Engineer: Which surface does this nanobody cover on its target, the phosphotransferase system enzyme IIB component from Bacillota?

The target sequence is: MSIVFSRIDDRLIHGQVVTTWANMHRIEQIIILNDKVAGDKTQKNILKMSAPQGIKVQAFPVEKFGEIIKKNEITRRTMLLFTTSVDVLRAVDAGIPIDALNIGGMRFQEGRQRLSKALAVTEEEKQAFQKLLDGGLNITIQMVPNDEKVNLKEVIQ

The starting binder is: EVQLVESGGGLVQPGGSLRLSCAASGRTSSIYYMAWYRQAPGKGRELVAGILHNGKIGYADSVKGRFTISRDNAKNTLYLQMNSLRPEDTAVYYCVAVLPPDGSLDIYFPSLSEYWGQGTLVTVSS

Predicted structure:
């Protein structure tokens, strides 16, 4: 199994934040699970250009990636990136192995309720987090590796 | 709310050179990414070269070493210098600009605004 780190960050690949996490986990590829990004050549090209040197970037629809890994072994050390907990729940339901989840950022925007500085959620996103927690997933909020970890259970209520 | 006007296309012999320009107007201070795409007859659009707001540049493998992308921020103009042109470079070349929808430089996926020019035709033929 080569999926070694999974993160929600609605900026996906930005600045040195992703580079720091990728180096820490010796990541060889970043797989973005997002239907709209996967269908948008321009957004994919931006993300490929934004990635650290030597790291392959791909984007897939969530359930399609679940199908791919049932038929193919992942051999590269892989980081999964998501923009929303709804897509993480879809990935778990599709059989994608996610042992722990990092939350780097979910910005406040129309329809989201702020729970902390780094975390705002819609009702649907809150329910997806609850289902993931009920399933035993360890979910922590941490922007960079040097930040103190905050357990999602402490802020979601 | 960004307009893009390409120019500089034309007919050129194999081995020749052309310089494409893309003049941007409107909300240009918010542009996060600009790129050249091309579309040959009967094919989909493909990336040629792109430049991020921080100056990072990427090229398609098929054009590395022959094409150079650059941007003049004072003129809000994107350029593509095309050297050593080949018949397979024949295509309509499109300029694209990508912006955050709210006019800031903070970009959040997948909520982006894309603006495309009308294209300029490049024909490489003897």
């Amino acid at each position: 199994m080569s999926i070694v780190f999974s993160r929600i960050d609605d900026r996906l690949i930005h600045g040195q934040v992703v580079t720091t996490w990728a180096n820490m986990h010796r990541i060889e590829q970043i797989i973005i699970l997002n239907d709209k990004v996967a269908g948008d050549k321009t957004q994919k090209n931006i993300l490929k250009m934004s990635a650290p040197q030597g790291i392959k970037v791909q984007a897939f629809p969530v359930e399609k990636f679940g199908e791919i890994i049932k038929k193919n072994e992942i051999t590269r050390r892989t980081m999964l990136l998501f923009t929303t907990s709804v897509d993480v729940l879809r990935a778990v339901d599709a059989g994608i192995p996610i042992d722990a989840l990092n939350i780097g950022g979910m910005r406040f925007q129309e329809g989201r309720q702020r729970l902390s500085k780094a975390l705002a959620v819609t009702e649907e996103e809150k329910q997806a987090f609850q289902k993931l927690l009920d399933g035993g997933l360890n979910i922590t909020i941490q922007m960079v590796p040097n930040d103190e970890k905050v357990n999602l259970k402490e802020v979601i209520q | 709310e960004v307009q893009l006007v390409e120019s500089g296309g034309g007919l050129v012999q194999p081995g020749g050179s052309l310089r494409l320009s893309c003049a941007a107007s409107g909300r240009t201070s918010s542009i996060y990414y600009m790129a050249w795409y091309r579309q040959a007859p009967g094919k989909g659009r493909e990336l040629v070269a792109g430049i991020l707001h921080n100056g990072k540049i990427g090229y398609a493998d098929s054009v590395k070493g022959r094409f150079t992308i650059s941007r003049d921020n004072a003129k809000n103009t994107l350029y593509l210098q095309m050297n050593s042109l080949r018949p397979e470079d024949t295509a309509v070349y499109y300029c694209v600009a990508v912006l955050p929808p709210d006019g800031s430089l903070d970009i959040y996926f997948p909520s982006l605004s894309e603006y495309w020019g009308q294209g300029t035709l490049v024909t490489v033929s003897s």

Analyst: It covers a helical stretch of the target from Lys36 to Ser50, plus loops carrying Asp10, Arg11, Leu12 and Arg107. Numbering is sequential along each chain, not by an antibody scheme. All structures and binding effects here are computed predictions, not measurements. Each mutant is built on, and compared with, the best design so far, called the template.

Engineer: In the binder's CDR3, Ile107 grazes target Arg11. Phe109 makes a backbone hydrogen bond with target Asp10 and nestles among Arg11, Leu12, Val37, Gln43 and Leu47, while Pro110 meets target Lys36 and Gln43. Is Ile107 to Trp, Phe109 to Leu and Pro110 to His an upgrade?

Analyst: No, a large predicted downgrade. Trp107 and His110 only brush the target, and Leu109 loses the Asp10 bond and much of the packing. Leucine may underfill the site, but the changes aren't separated.

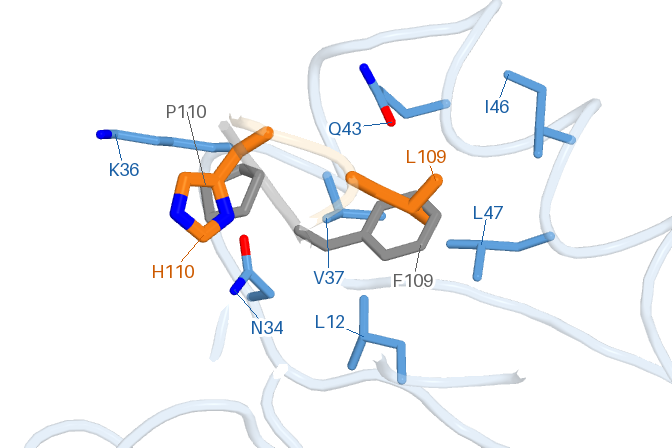
Phe109 to Leu and Pro110 to His, with old side chains gray, new ones orange, and target residues including Lys36, Gln43 and Leu47 blue. These views use one predicted model apiece and draw its polar contacts as dashes; the description keeps to bonds found in a majority of the models.

Engineer: CDR3's Tyr108 lies against target Asp10, Arg11 and Arg107. Assume Tyr108 to Glu is introduced. Is binding predicted to drop?

Analyst: Yes, it's predicted to drop. Glutamate gains a salt bridge to target Arg107 and a hydrogen bond to Gln109, but sits near negatively charged Asp10. Repulsion and the missing ring probably outweigh the gains.

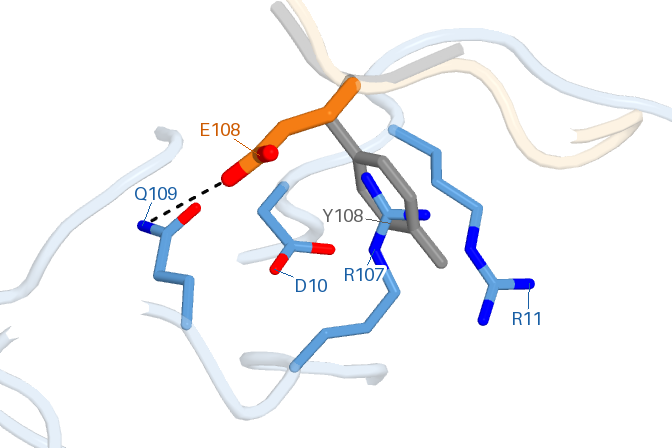
Tyr108 to Glu beside target Asp10, Arg11, Arg107 and Gln109.

Engineer: CDR3's Leu112 touches target Gln43. Does Leu112 to Val make a better binder?

Analyst: Yes, it's predicted to, and this becomes the template. Valine still touches Gln43, so the contacts don't explain the gain.

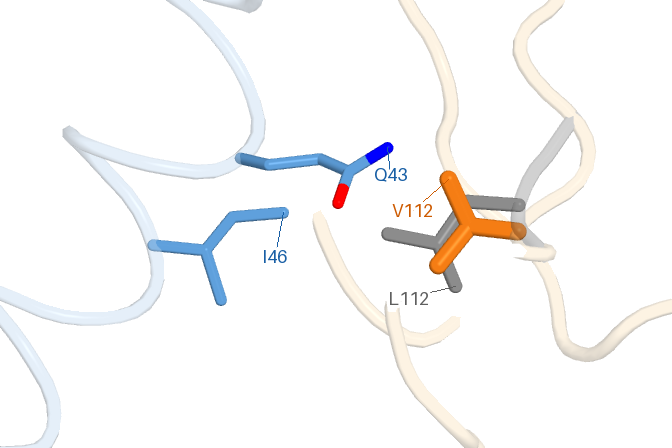
Leu112 to Val near target Gln43 and Ile46.

Engineer: CDR1's Tyr33 rests on target Thr42, Ile46 and Met49. What happens to binding with Tyr33 to Asp?

Analyst: Predicted binding deteriorates sharply, and the binder can't be placed reliably. A short, charged side chain probably suits this largely hydrophobic patch poorly.

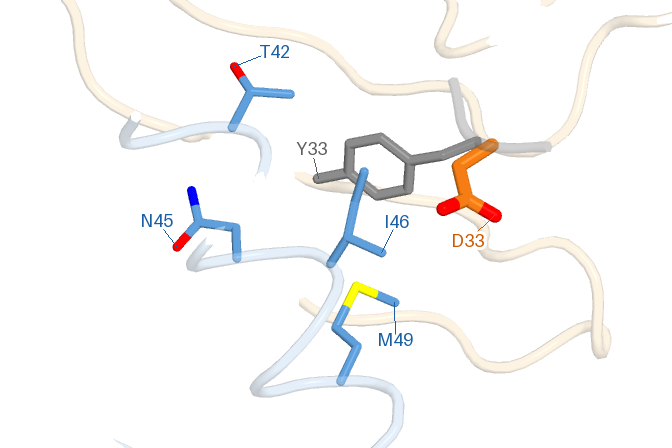
Tyr33 to Asp, laid onto the template's pose, by target Thr42, Ile46 and Met49.

Engineer: CDR2's His53 and CDR3's Asp106 have no stable target contact, while CDR3's Glu114 touches target Thr42 near Asp40. What is predicted for His53 to Ser, Asp106 to Thr and Glu114 to Gln?

Analyst: Improvement. All three enter the template. Ser53 makes no lasting contact, Thr106 leans on target Arg11, and Gln114 hydrogen-bonds to target Asp40. Replacing repulsion between two acids with a hydrogen bond plausibly helps, though no change can take sole credit.

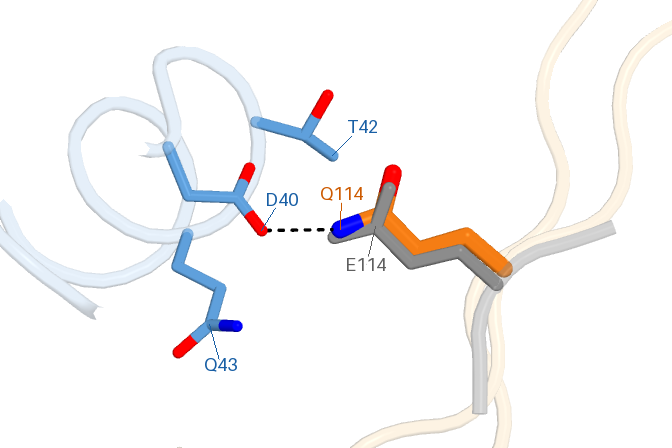
Glu114 to Gln beside target Asp40, Thr42 and Gln43.

Engineer: Binder Tyr33 covers the target's helix, Phe109 reaches between target Leu12 and Leu47, and Pro110's backbone bonds to target Gln43. Could Tyr33 to Phe, Phe109 to Trp and Pro110 to Ser cost some grip?

Analyst: Yes, the modelled grip loosens greatly. Phe33 and Trp109 keep their predecessors' contacts, and tryptophan adds a bond to target Arg11's backbone. Ser110, however, loses target Lys36 and Gln43. Losing proline's rigidity or accommodating the larger ring could be responsible.

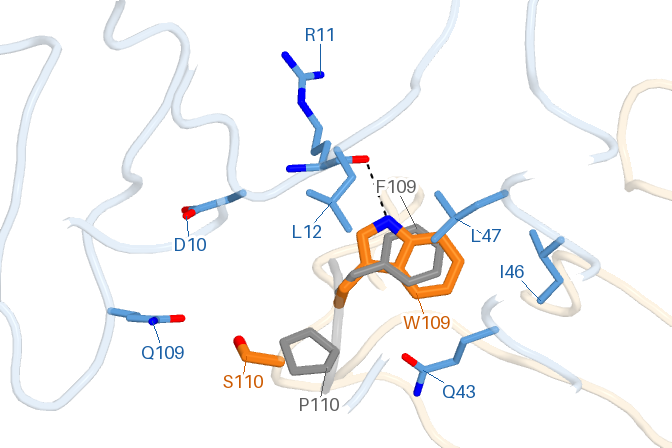
Phe109 to Trp and Pro110 to Ser among target Asp10, Arg11, Gln43 and Gln109.

Engineer: In CDR3, Thr106 touches target Arg11, Pro110 target Lys36 and Gln43, and Val112 that same Gln43. Is Thr106 to Trp, Pro110 to Asn and Val112 to Gln an upgrade?

Analyst: No, a steep computed downgrade. Trp106 reaches target Ile46, but Asn110 only skims the surface and Gln112 lets go. The binder shifts, and its Phe109 loses the backbone bond to target Asp10. The loop's shape may matter more than an added contact.

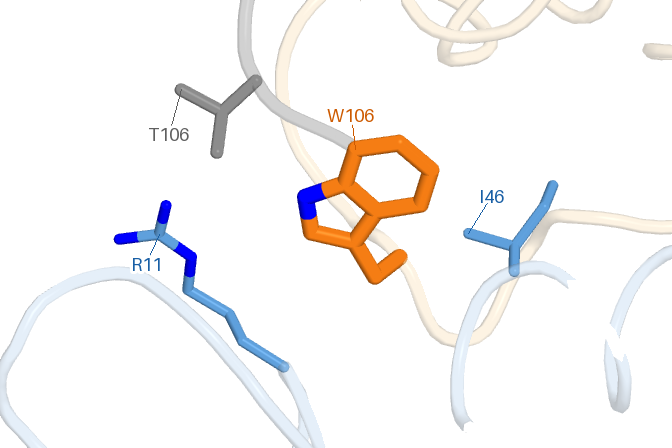
Thr106 to Trp by target Arg11 and Ile46, with the old binder laid onto the new pose.

Engineer: CDR2's Leu52 presses on target Met49, which Gly58 grazes, and binder Tyr108 meets target Asp10, Arg11 and Arg107. Assume Leu52 to Ile, Gly58 to Asp and Tyr108 to Lys. Does predicted binding drop?

Analyst: Yes, a drop is predicted. Ile52 and Asp58 both contact Met49. Lys108 bonds to target Gln109 but loses both arginine contacts and approaches the target's positively charged Arg112, which may contribute to the loss.

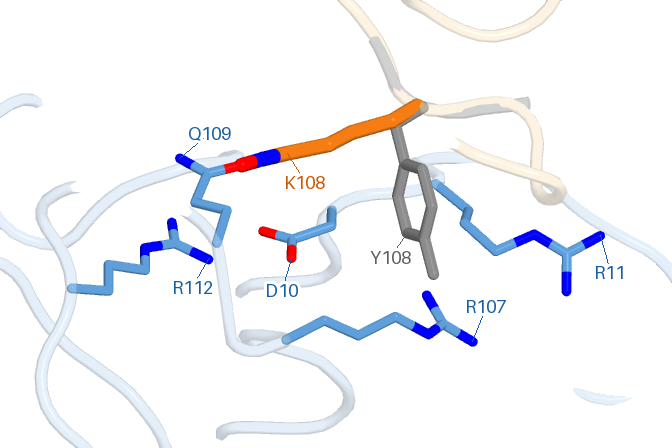
Tyr108 to Lys among target Asp10, Arg11, Arg107, Gln109 and Arg112.

Engineer: Binder Tyr33 spans target Thr42, Ile46 and Met49, while Tyr108 and Phe109 both engage target Asp10. What happens with Tyr33 to Met, Tyr108 to Lys and Phe109 to Tyr?

Analyst: Binding is expected to deteriorate. Met33 retains only Ile46, and Lys108 again nears target Arg112. Tyr109 keeps the backbone bond and most packing, so the other two changes seem likelier causes.

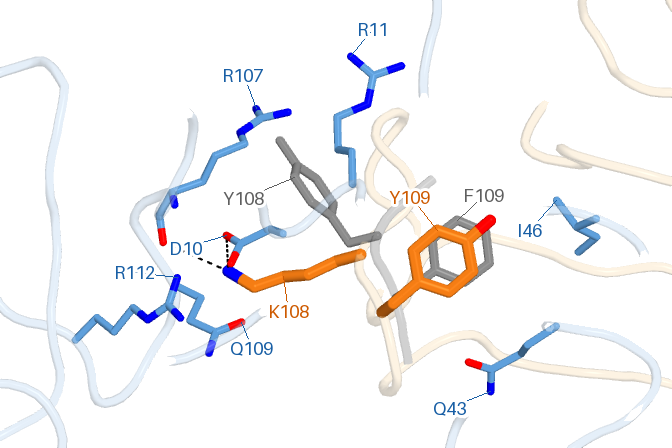
Phe109 to Tyr and Tyr108 to Lys near target Asp10, Arg11, Gln43 and Arg112.

Engineer: Binder Ile107 only brushes target Arg11. What is the predicted effect of Ile107 to Leu?

Analyst: Negligible. The template stays. Leu107 picks up target Ile46 as binder Phe109 loses it, perhaps an even trade. A new salt bridge from binder Asp102 to target Arg107 brings no evident net gain.

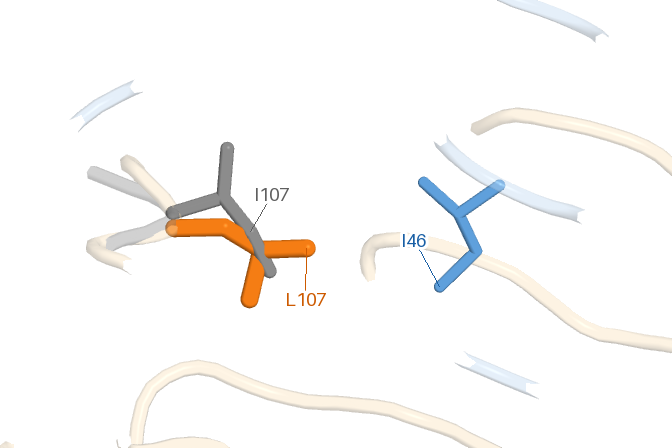
Ile107 to Leu beside target Ile46.

Engineer: Binder Leu52 sits on target Met49, Ile107 skims target Arg11, and Phe109 contacts target Asp10, Leu12 and the helix. Could Leu52 to Val, Ile107 to Phe and Phe109 to Ile cost some grip?

Analyst: Yes, the predicted grip loosens severely, leaving no trustworthy pose to inspect. Removing the ring at binder position 109 is one suspect among three.

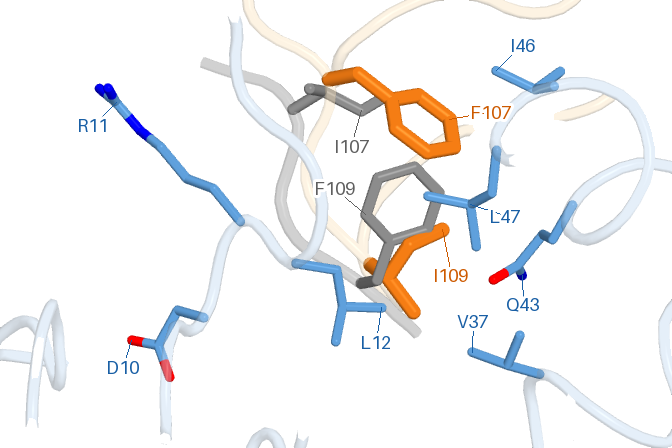
Phe109 to Ile and Ile107 to Phe with target Arg11, Leu12, Ile46 and Leu47.

Engineer: CDR3's Asp102 has no steady partner, Ile107 grazes target Arg11, and Phe109 lies against target Leu12, Gln43, Ile46 and Leu47. Is Asp102 to Arg, Ile107 to Leu and Phe109 to Tyr an upgrade?

Analyst: Yes, a predicted upgrade, and all three join the template. Leu107 takes over target Ile46, while Tyr109 keeps the backbone bond and adds target Arg11 and Val37. Binder Thr106 and Gln114 gain hydrogen bonds to target His14 and Thr42, respectively. Arg102 finds no stable partner. Since Leu107 alone is neutral, the gain probably needs one or both of the other changes.

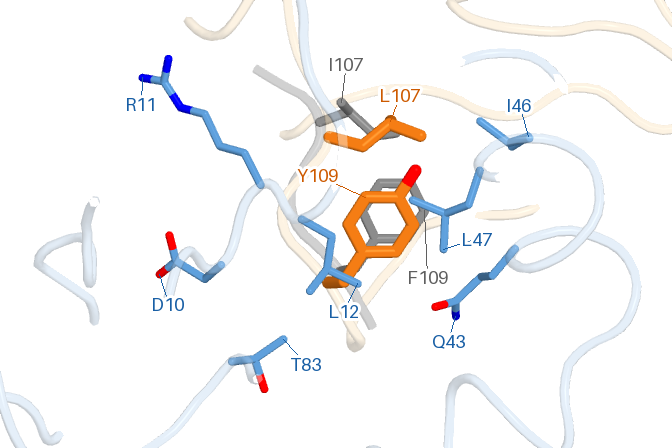
Phe109 to Tyr and Ile107 to Leu among target Asp10, Leu12, Ile46 and Leu47.

Engineer: Binder Leu52 touches target Met49, Tyr109 sits by target Leu12 and Val37, and Val112 meets target Gln43. Assume Leu52 to Pro, Tyr109 to Phe and Val112 to Ile. Is binding predicted to drop?

Analyst: Yes, it's predicted to fall a long way. Phe109 and Ile112 keep the same partners, but Pro52 loses Met49, and binder Thr106 loses target His14. Proline, lacking a backbone NH, may also distort CDR2.

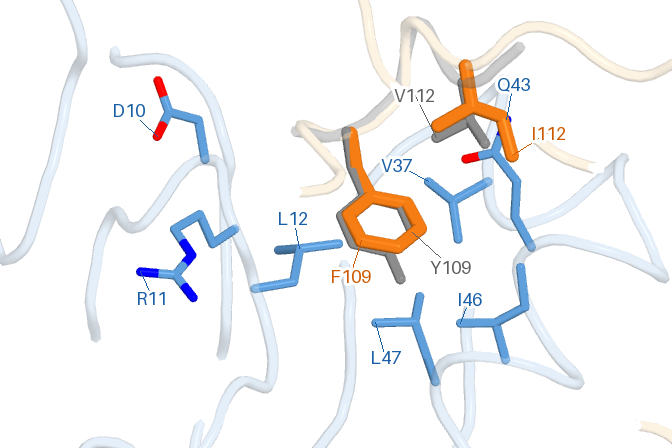
Tyr109 to Phe and Val112 to Ile near target Leu12, Val37 and Gln43.

Engineer: In CDR2, Gly50 and Gly58 lightly touch target Met49, and Lys56 hydrogen-bonds to its backbone. Do Gly50 to Ala, Lys56 to Phe and Gly58 to Ala make a better binder?

Analyst: No, a far worse one by prediction, with no reliable placement. Phenylalanine's side chain can't make that bond, and the alanines may crowd places where glycine fits.

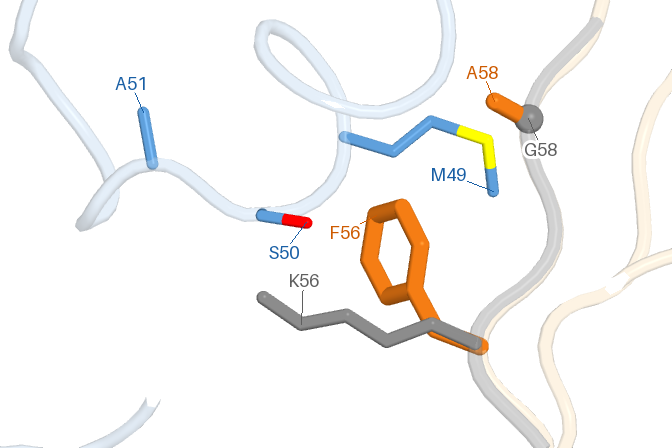
Lys56 to Phe and Gly58 to Ala, laid onto the template's pose, by target Met49, Ser50 and Ala51.

Engineer: Binder Tyr108 and Tyr109 both engage target Asp10 and Arg11, and Gln114 bonds to target Asp40 and Thr42. What happens with Tyr108 to Phe, Tyr109 to Leu and Gln114 to Leu?

Analyst: Computed binding deteriorates greatly, and no dependable pose emerges. Losing the ring at 109 and the hydrogen-bonding amide at 114 are both plausible causes.

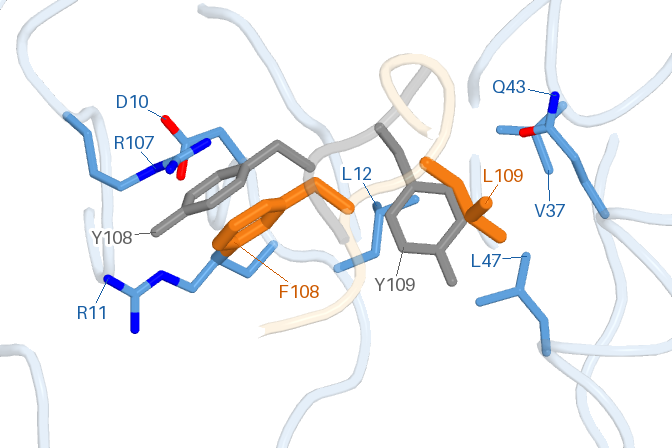
Tyr109 to Leu and Tyr108 to Phe with target Asp10, Arg11, Leu12 and Arg107.

Engineer: Binder Tyr33 still rests on target Thr42, Ile46 and Met49. What is the predicted consequence of Tyr33 to Phe alone?

Analyst: None, or nearly so, and the template stays. Phenylalanine keeps all three contacts, suggesting the ring matters more than the hydroxyl. Binder Thr106 loses target His14, so that contact may be dispensable.

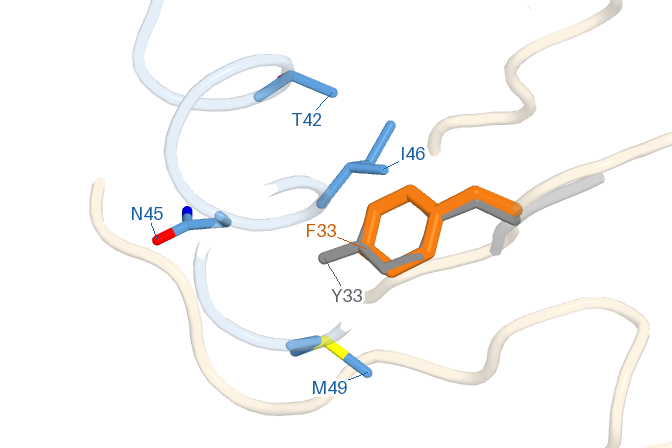
Tyr33 to Phe against target Thr42, Asn45, Ile46 and Met49.

Engineer: Which design comes out best overall?

Analyst: The one carrying His53 to Ser, Asp102 to Arg, Asp106 to Thr, Ile107 to Leu, Phe109 to Tyr, Leu112 to Val and Glu114 to Gln. It is predicted to bind far better than the start, with a confidently modelled interface.

Its sequence is: EVQLVESGGGLVQPGGSLRLSCAASGRTSSIYYMAWYRQAPGKGRELVAGILSNGKIGYADSVKGRFTISRDNAKNTLYLQMNSLRPEDTAVYYCVAVLPPRGSLTLYYPSVSQYWGQGTLVTVSS

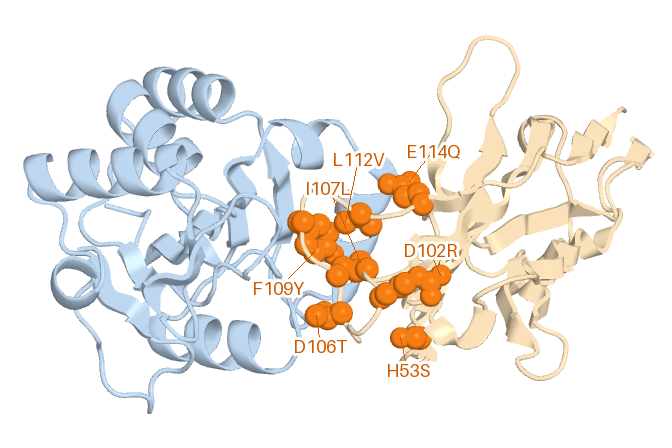
The whole final complex, with the target pale blue, the binder pale orange and side chains that differ from the start as orange spheres.

Engineer: So what does this target want from a binder?

Analyst: The predictions favor three aromatic anchors on the binder. Tyrosine or phenylalanine at 33 covers target Ile46 and Met49, Tyr108 lies among the target's mixed charges, and Tyr109 packs between target loop and helix while its backbone bonds to Asp10. Nearby, they favor binder Pro110, Val112 and a neutral hydrogen-bonding side chain at 114, facing target Asp40. Binder Leu52 and Lys56 hold target Met49, while framework Tyr37, Arg45 and Leu47, never varied, also meet the helix.

They disfavor aspartate at 33 and either charge at 108. Mutants with an aliphatic residue at 109, a replacement for Pro110 or proline at 52 all fare much worse. Those changes, like lysine at 108, only appear alongside others, so the case for avoiding each is an inference.